Mutating a minibinder against the ribonuclease P protein component

The starting design is a 63-residue minibinder that lays two helices against its target, the protein component of ribonuclease P from Gammaproteobacteria. All complexes described here are computed models, and the binding outcomes are predicted from them rather than measured.

Target sequence: MPRAVSASPRKPFGFPRDHRLLKPDEFRAVFRTGQRVHNRHWMLVVAPGVTGSPARLGLAVSKKCAKRAVDRNRIKRVTRDWFRHAGLQGVDIVVTGKRGVADLSKPELRDSLKRLQRRLGSS

Starting binder sequence: MSESEDERFSFLLAQYLGEALEEFMRKERAAGNGKPSDEEIERMLDRVVDRAESRLEEYLRSQ

Modelled complex:
Amino acid sequence: MPRAVSASPRKPFGFPRDHRLLKPDEFRAVFRTGQRVHNRHWMLVVAPGVTGSPARLGLAVSKKCAKRAVDRNRIKRVTRDWFRHAGLQGVDIVVTGKRGVADLSKPELRDSLKRLQRRLGSS
Amino acid sequence: MSESEDERFSFLLAQYLGEALEEFMRKERAAGNGKPSDEEIERMLDRVVDRAESRLEEYLRSQ
């Protein structure tokens, strides 16, 4: 498909299914084998995915970490936006929020994720 | 959260995801339904995270 069609999108980029972890066994594999990095508000778990394939993101935002649905949706949107610009390839990543994550502003959420991203791997 | 707490939380998530997958597949076979929707998967993941957080809290209280 030519890139010219997507050069000026009328709406925000979607979160396509081939960039999402959707099956429970995919989540289980990441949690069993992945590298974990964390701070006060986030845990990221990153495992090898399919070499040469796009990265995939799984989100787990519990009611305990964000009671209101509007807060859960805001957190998921910020995480998806971060993921689209993170430059990850060939990995499966799960992002889960901890208690208090809903207290962070959008910039604070993004900065916290960027700091954790820098801690992934030594390369 | 400490590395030990993160490991325990991740272990609990993996255990509960396995249980949720088995339960989900059992119910789908019984009902003759197809594969789960995105929304059903999100609800299952929310429940799994809630369970893991509760168990971590219990562990921390016992220290």

On the binder's first helix, F9, L13, L17 and L21 cover a nonpolar surface formed by target M43, F31 and P24, while binder D6 and E7 pair with target K98 and R36. The second helix sets I41, L45 and V49 against target L22, F27, A60 and S62, with acidic side chains meeting basic target residues toward either end. Each mutant is made from the current lead, the best binder so far, and compared with it.

1. Binder S10, on the first helix, only grazes target F31, R36 and M43. What does S10→N do?

Prediction: The modelled interface is about as good as before, and the starting design remains the current lead. N10 rests against target R36, and binder D38 and D46 gain contacts with target R20 and V61, apparently to little net benefit.

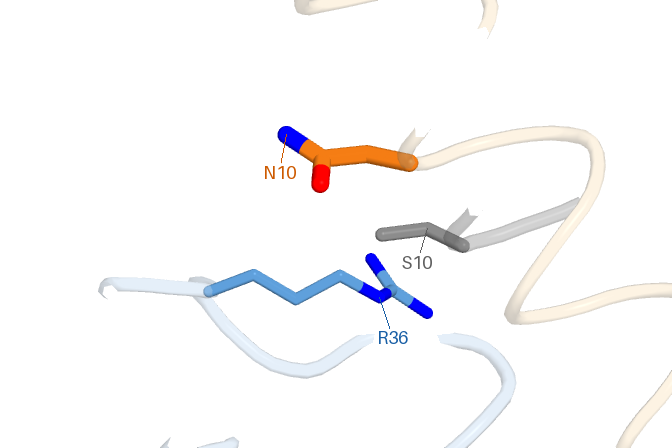
S10→N beside target R36, with the old binder overlaid on the new pose (old side chain gray, new one orange, target residues blue). Here and below, any dashes link polar atoms that lie close in one sampled model; the text counts only contacts that most of the models share.

2. Binder G18, on the first helix, makes only glancing contact with target R28. How does G18→Y fare?

Prediction: Predicted affinity rises, and this mutant becomes the current lead. Y18 lies against target R28, F31 and R32, while binder I41 and L45 extend their packing. The ring probably covers surface that glycine leaves bare, and replacing a flexible glycine may also steady the helix.

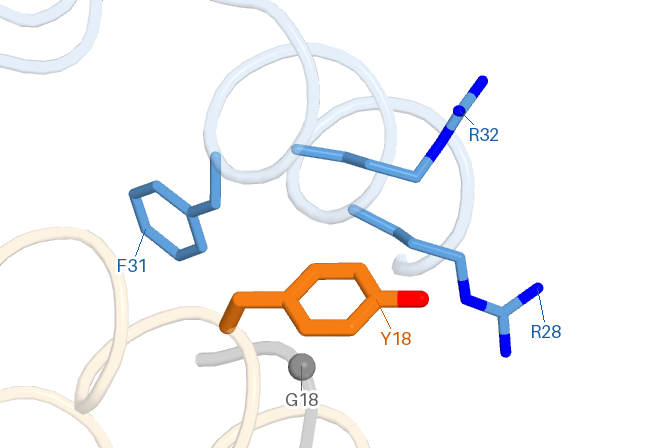
G18→Y with target R28, F31 and R32, the old binder overlaid on the new pose.

3. Binder L13 now touches target M43. On the second helix, D50 meets target S62 and hydrogen-bonds to the backbone of target K63. What follows from L13→I with D50→Y?

Prediction: The modelled interface deteriorates sharply, and both mutations are dropped. The mutant cannot be placed reliably on the target. Tyrosine may disrupt the backbone bond, or isoleucine's branching may suit the helix poorly, but their effects cannot be separated.

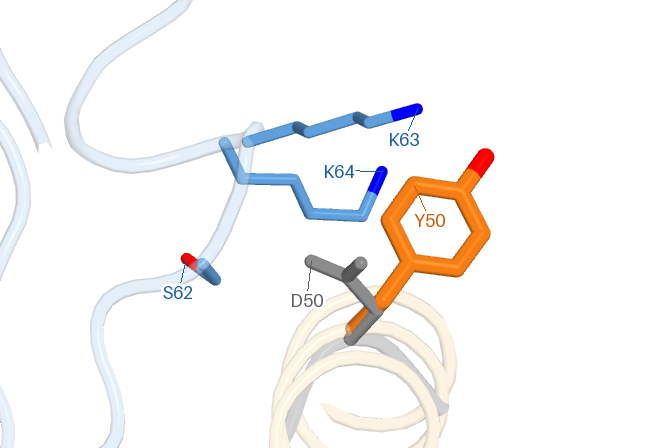
D50→Y with target S62, K63 and K64, the mutant overlaid on the earlier pose.

4. On the second helix, S54 brushes target K64, while binder E57 forms salt bridges with target K64 and R99. What is the effect of S54→A with E57→R?

Prediction: The pair is predicted to impair binding severely and is discarded. No dependable binding arrangement emerges. Arginine facing positive target residues is a plausible cause, although the alanine may contribute.

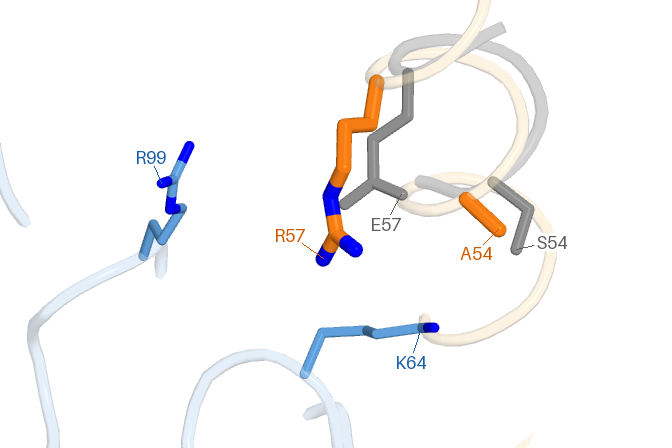
S54→A and E57→R near target K64 and R99.

5. What if binder E57, the partner of target K64 and R99, changes alone, as E57→P?

Prediction: Predicted affinity falls steeply, so the current lead stands. The binder's position becomes uncertain. Proline removes the negative charge and probably disturbs the helix as well.

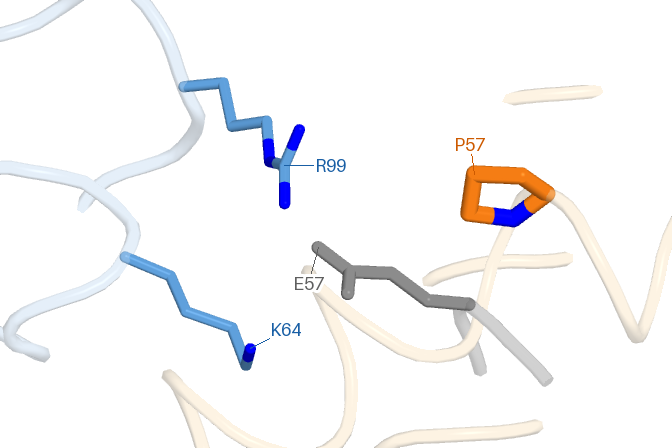
E57→P with target K64 and R99, the mutant overlaid on the earlier pose.

6. Binder D50 engages the target loop at S62 and the K63 backbone. How does D50→G compare?

Prediction: The modelled interface deteriorates, and D50 stays. This mutant has no well-defined placement. Glycine has no side chain to reach the loop and tends to loosen helices, either of which could explain the loss.

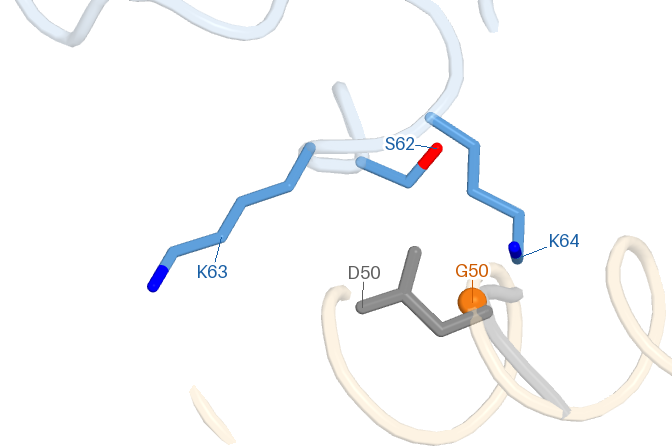
D50→G beside target S62, K63 and K64.

7. Binder E57 lies against target K64 as well as pairing with its charge and that of target R99. What does E57→L bring?

Prediction: Predicted affinity falls, and the mutation is set aside. How the mutant sits is unclear. Leucine suits helices and can pack, so the loss points to the missing carboxylate.

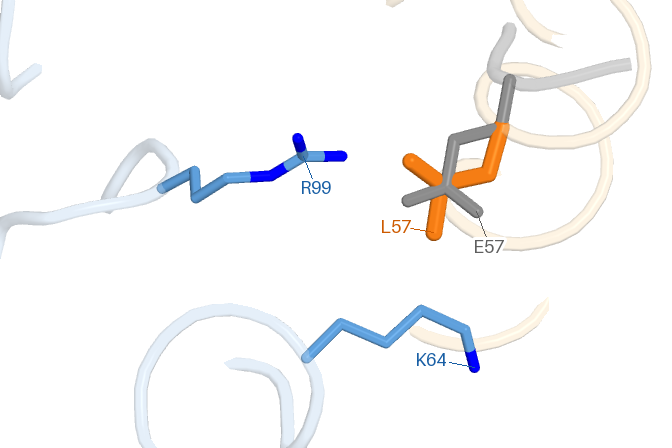
E57→L near target K64 and R99.

8. E57→D shortens the side chain that bridges to target K64 and R99. How does the interface respond?

Prediction: Predicted affinity is essentially unchanged, and the current lead keeps E57. D57 pairs with target K64 but no longer with R99, and a like-charge approach between binder R29 and target R28 disappears. Negative charge seems to matter more here than exact reach.

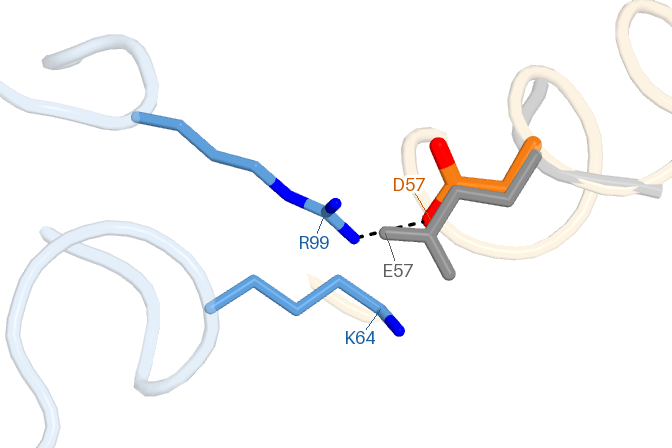
E57→D near target K64 and R99.

9. Binder D38, on the second helix, forms salt bridges with target R17 and R20 and touches target L22. Binder E57 pairs with target K64 and R99. What comes of D38→E with E57→M?

Prediction: The modelled interface deteriorates greatly, and neither mutation is kept. The complex has no trustworthy geometry. Losing the charge at position 57 would fit the earlier mutants, but the role of D38→E is unresolved.

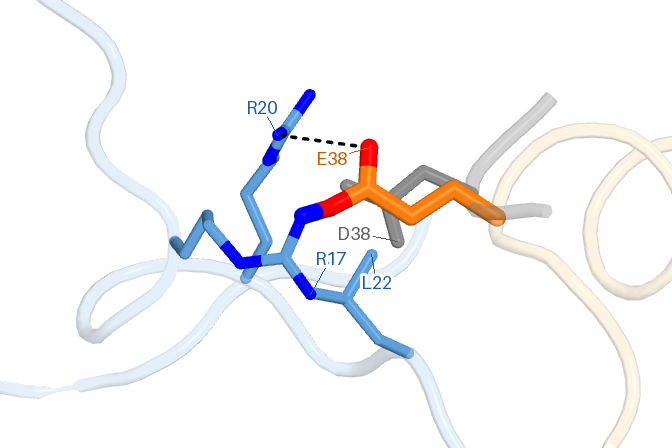
D38→E with target R17, R20 and L22.

10. Binder R29, on the first helix, sits near the like charge of target R28. Binder L45, on the second, contacts target F27, F31, G58, L59 and A60. What happens with R29→F and L45→P?

Prediction: Predicted affinity rises markedly, and both mutations enter the current lead. F29 has no persistent target contact, and P45 touches target F27 and A60. Binder M44 and V49 gain contacts with target P24 and V61, while binder D38 loses its salt bridges. Relief of repulsion may help, and proline may reseat the helix, but neither mutation can be credited alone.

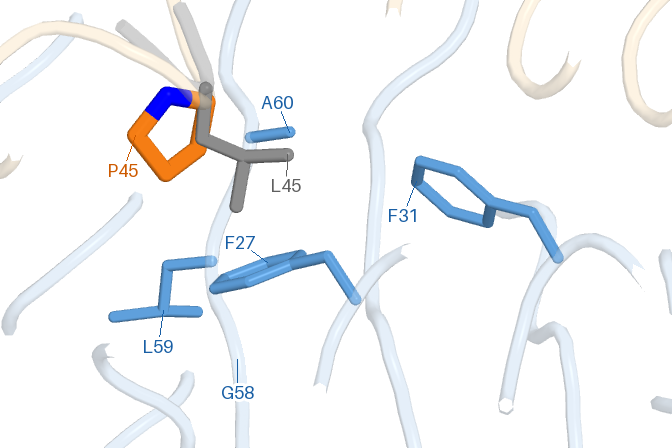
L45→P among target F27, F31, G58, L59 and A60.

11. Binder M25, on the first helix, rests on target P24 and R28. How does M25→F fare?

Prediction: The mutation is predicted to impair binding greatly, so M25 stays. F25 touches target P24, D25 and R28, so the contacts do not explain the loss. A rigid ring may fit less well than flexible methionine.

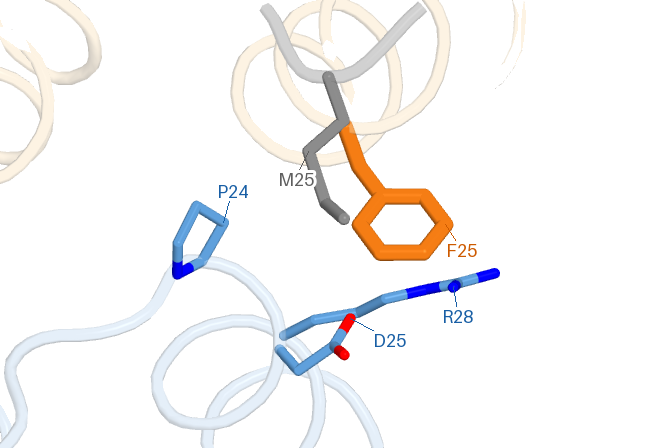
M25→F against target P24, D25 and R28.

12. On the first helix, A14 touches target R36, and binder M25 meets target P24 and R28. What do A14→E and M25→D do together?

Prediction: Predicted affinity falls sharply, and the pair is dropped. No reliable placement is found. Aspartate may be too short and polar to replace methionine's packing, though the glutamate could also be responsible.

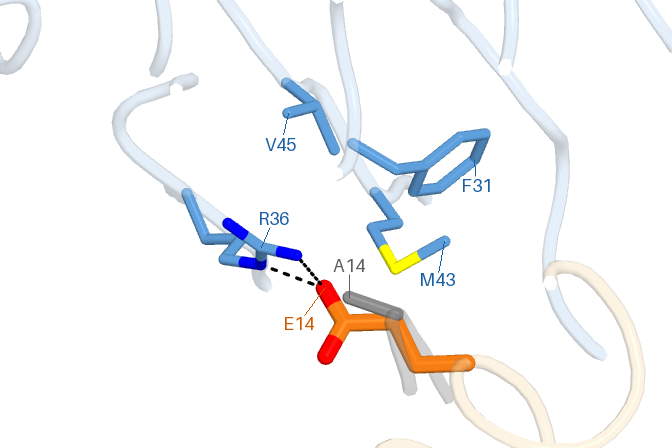
A14→E with target F31, R36, M43 and V45.

13. Binder F11, on the first helix, leans on target R36. What is the result of F11→E?

Prediction: The modelled interface deteriorates badly, and F11 is retained. E11 scarcely reaches target R36. Binder E22 and F24 gain contacts, but binder V49 loses target V61 and binder E57 loses target R99. Ring packing against this arginine appears more useful here than an opposite charge.

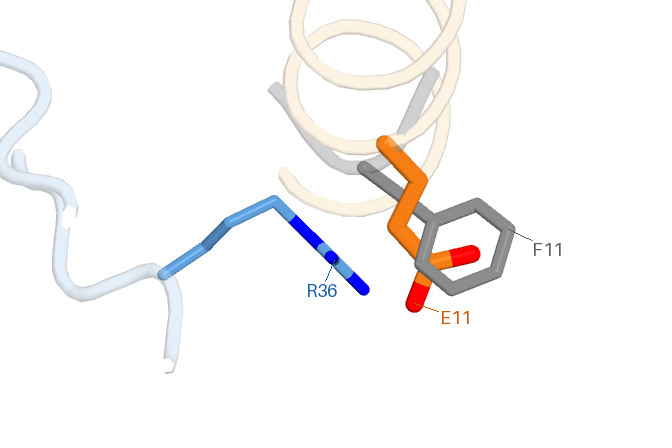
F11→E beside target R36.

14. Binder E53, on the second helix, hydrogen-bonds to target S62 and lies against target K64. What does E53→S do?

Prediction: Predicted affinity falls a long way, leaving the current lead in place. The binder's orientation is uncertain. Serine can form hydrogen bonds, but probably lacks the reach or charge this site needs.

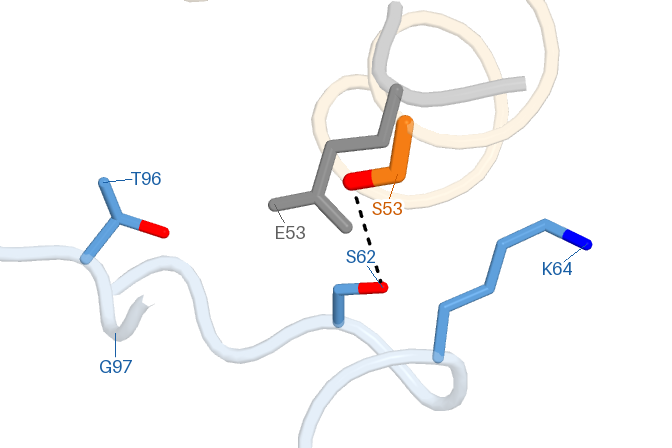
E53→S with target S62, K64, T96 and G97.

15. Binder L13 sits against target M43. How does L13→F compare?

Prediction: This mutation is predicted to impair binding severely and is not kept. F13 still meets target M43, but binder S10 loses a hydrogen bond to target K98. The larger ring may nudge this end of the helix out of position.

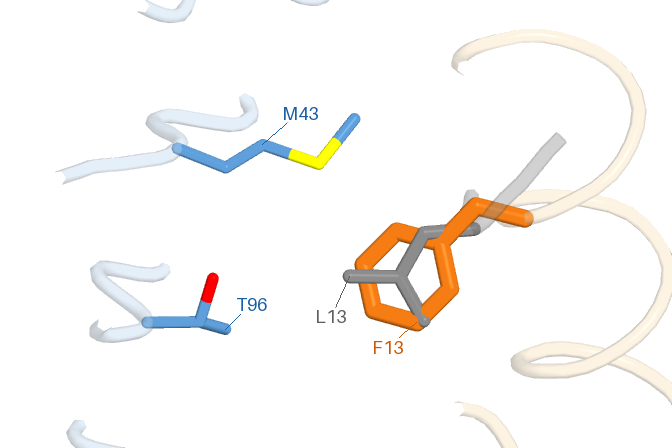
L13→F near target M43 and T96.

16. E53→M replaces the glutamate that bonds to target S62 and touches target K64. What follows?

Prediction: The modelled interface deteriorates sharply, and E53 remains. The mutant lacks a convincing binding arrangement. Since neither long methionine nor polar serine substitutes, the site probably favors a carboxylate with glutamate's reach.

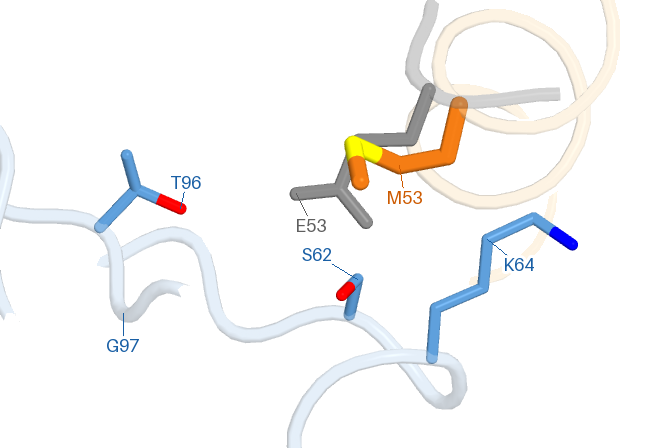
E53→M with target S62, K64, T96 and G97, the mutant overlaid on the earlier pose.

17. Binder A14 makes contact with target R36. What is the effect of A14→Q?

Prediction: The modelled interface improves, and the mutant becomes the current lead. Q14 still lies against target R36 and now hydrogen-bonds to it and to the backbone of target F31 and G34. The likely advantage is an amide that both donates and accepts hydrogen bonds, whereas the charged glutamate in mutant 12 can only accept them.

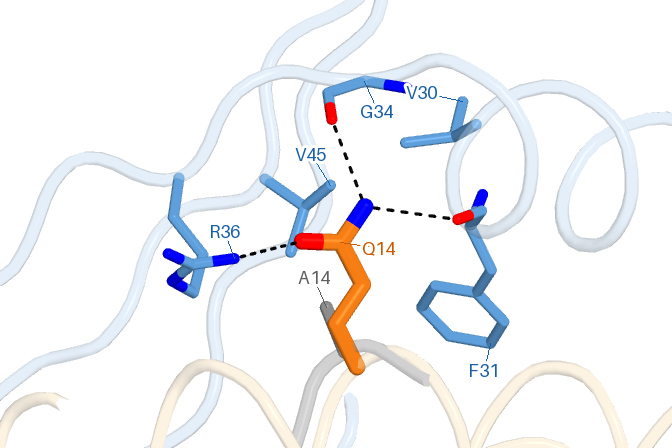
A14→Q with target V30, F31, G34, R36 and V45.

The best design overall carries G18→Y, R29→F, L45→P and A14→Q. Its predicted binding is far better than that of the starting design, and its interface is modelled with confidence.

Final binder sequence: MSESEDERFSFLLQQYLYEALEEFMRKEFAAGNGKPSDEEIERMPDRVVDRAESRLEEYLRSQ

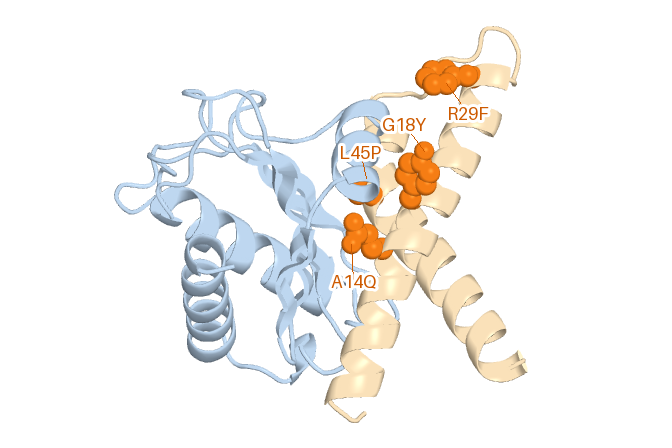
The final complex, with the target pale blue, the binder pale orange and side chains that differ from the start as orange spheres.

For this target, the predictions favor nonpolar cover over its helix bearing P24, F27, R28 and F31. Binder L17, L21, F24, M25 and M44 supply it, together with an aromatic ring at position 18. Beside target R36, they favor a ring at binder position 11 and a glutamine at 14 that reaches the target backbone. Binder F29 and P45 are supported only as a pair.

Along the target loop from V61 to K64, the models prefer acidic side chains around nonpolar binder V49. Binder D46 and D50 bond to the loop's backbone, binder E53 reaches target S62, and either glutamate or aspartate at position 57 pairs with target K64. The predictions argue against removing the acids at binder positions 50, 53 and 57, placing glutamate at 11, or exchanging L13 or M25 for phenylalanine.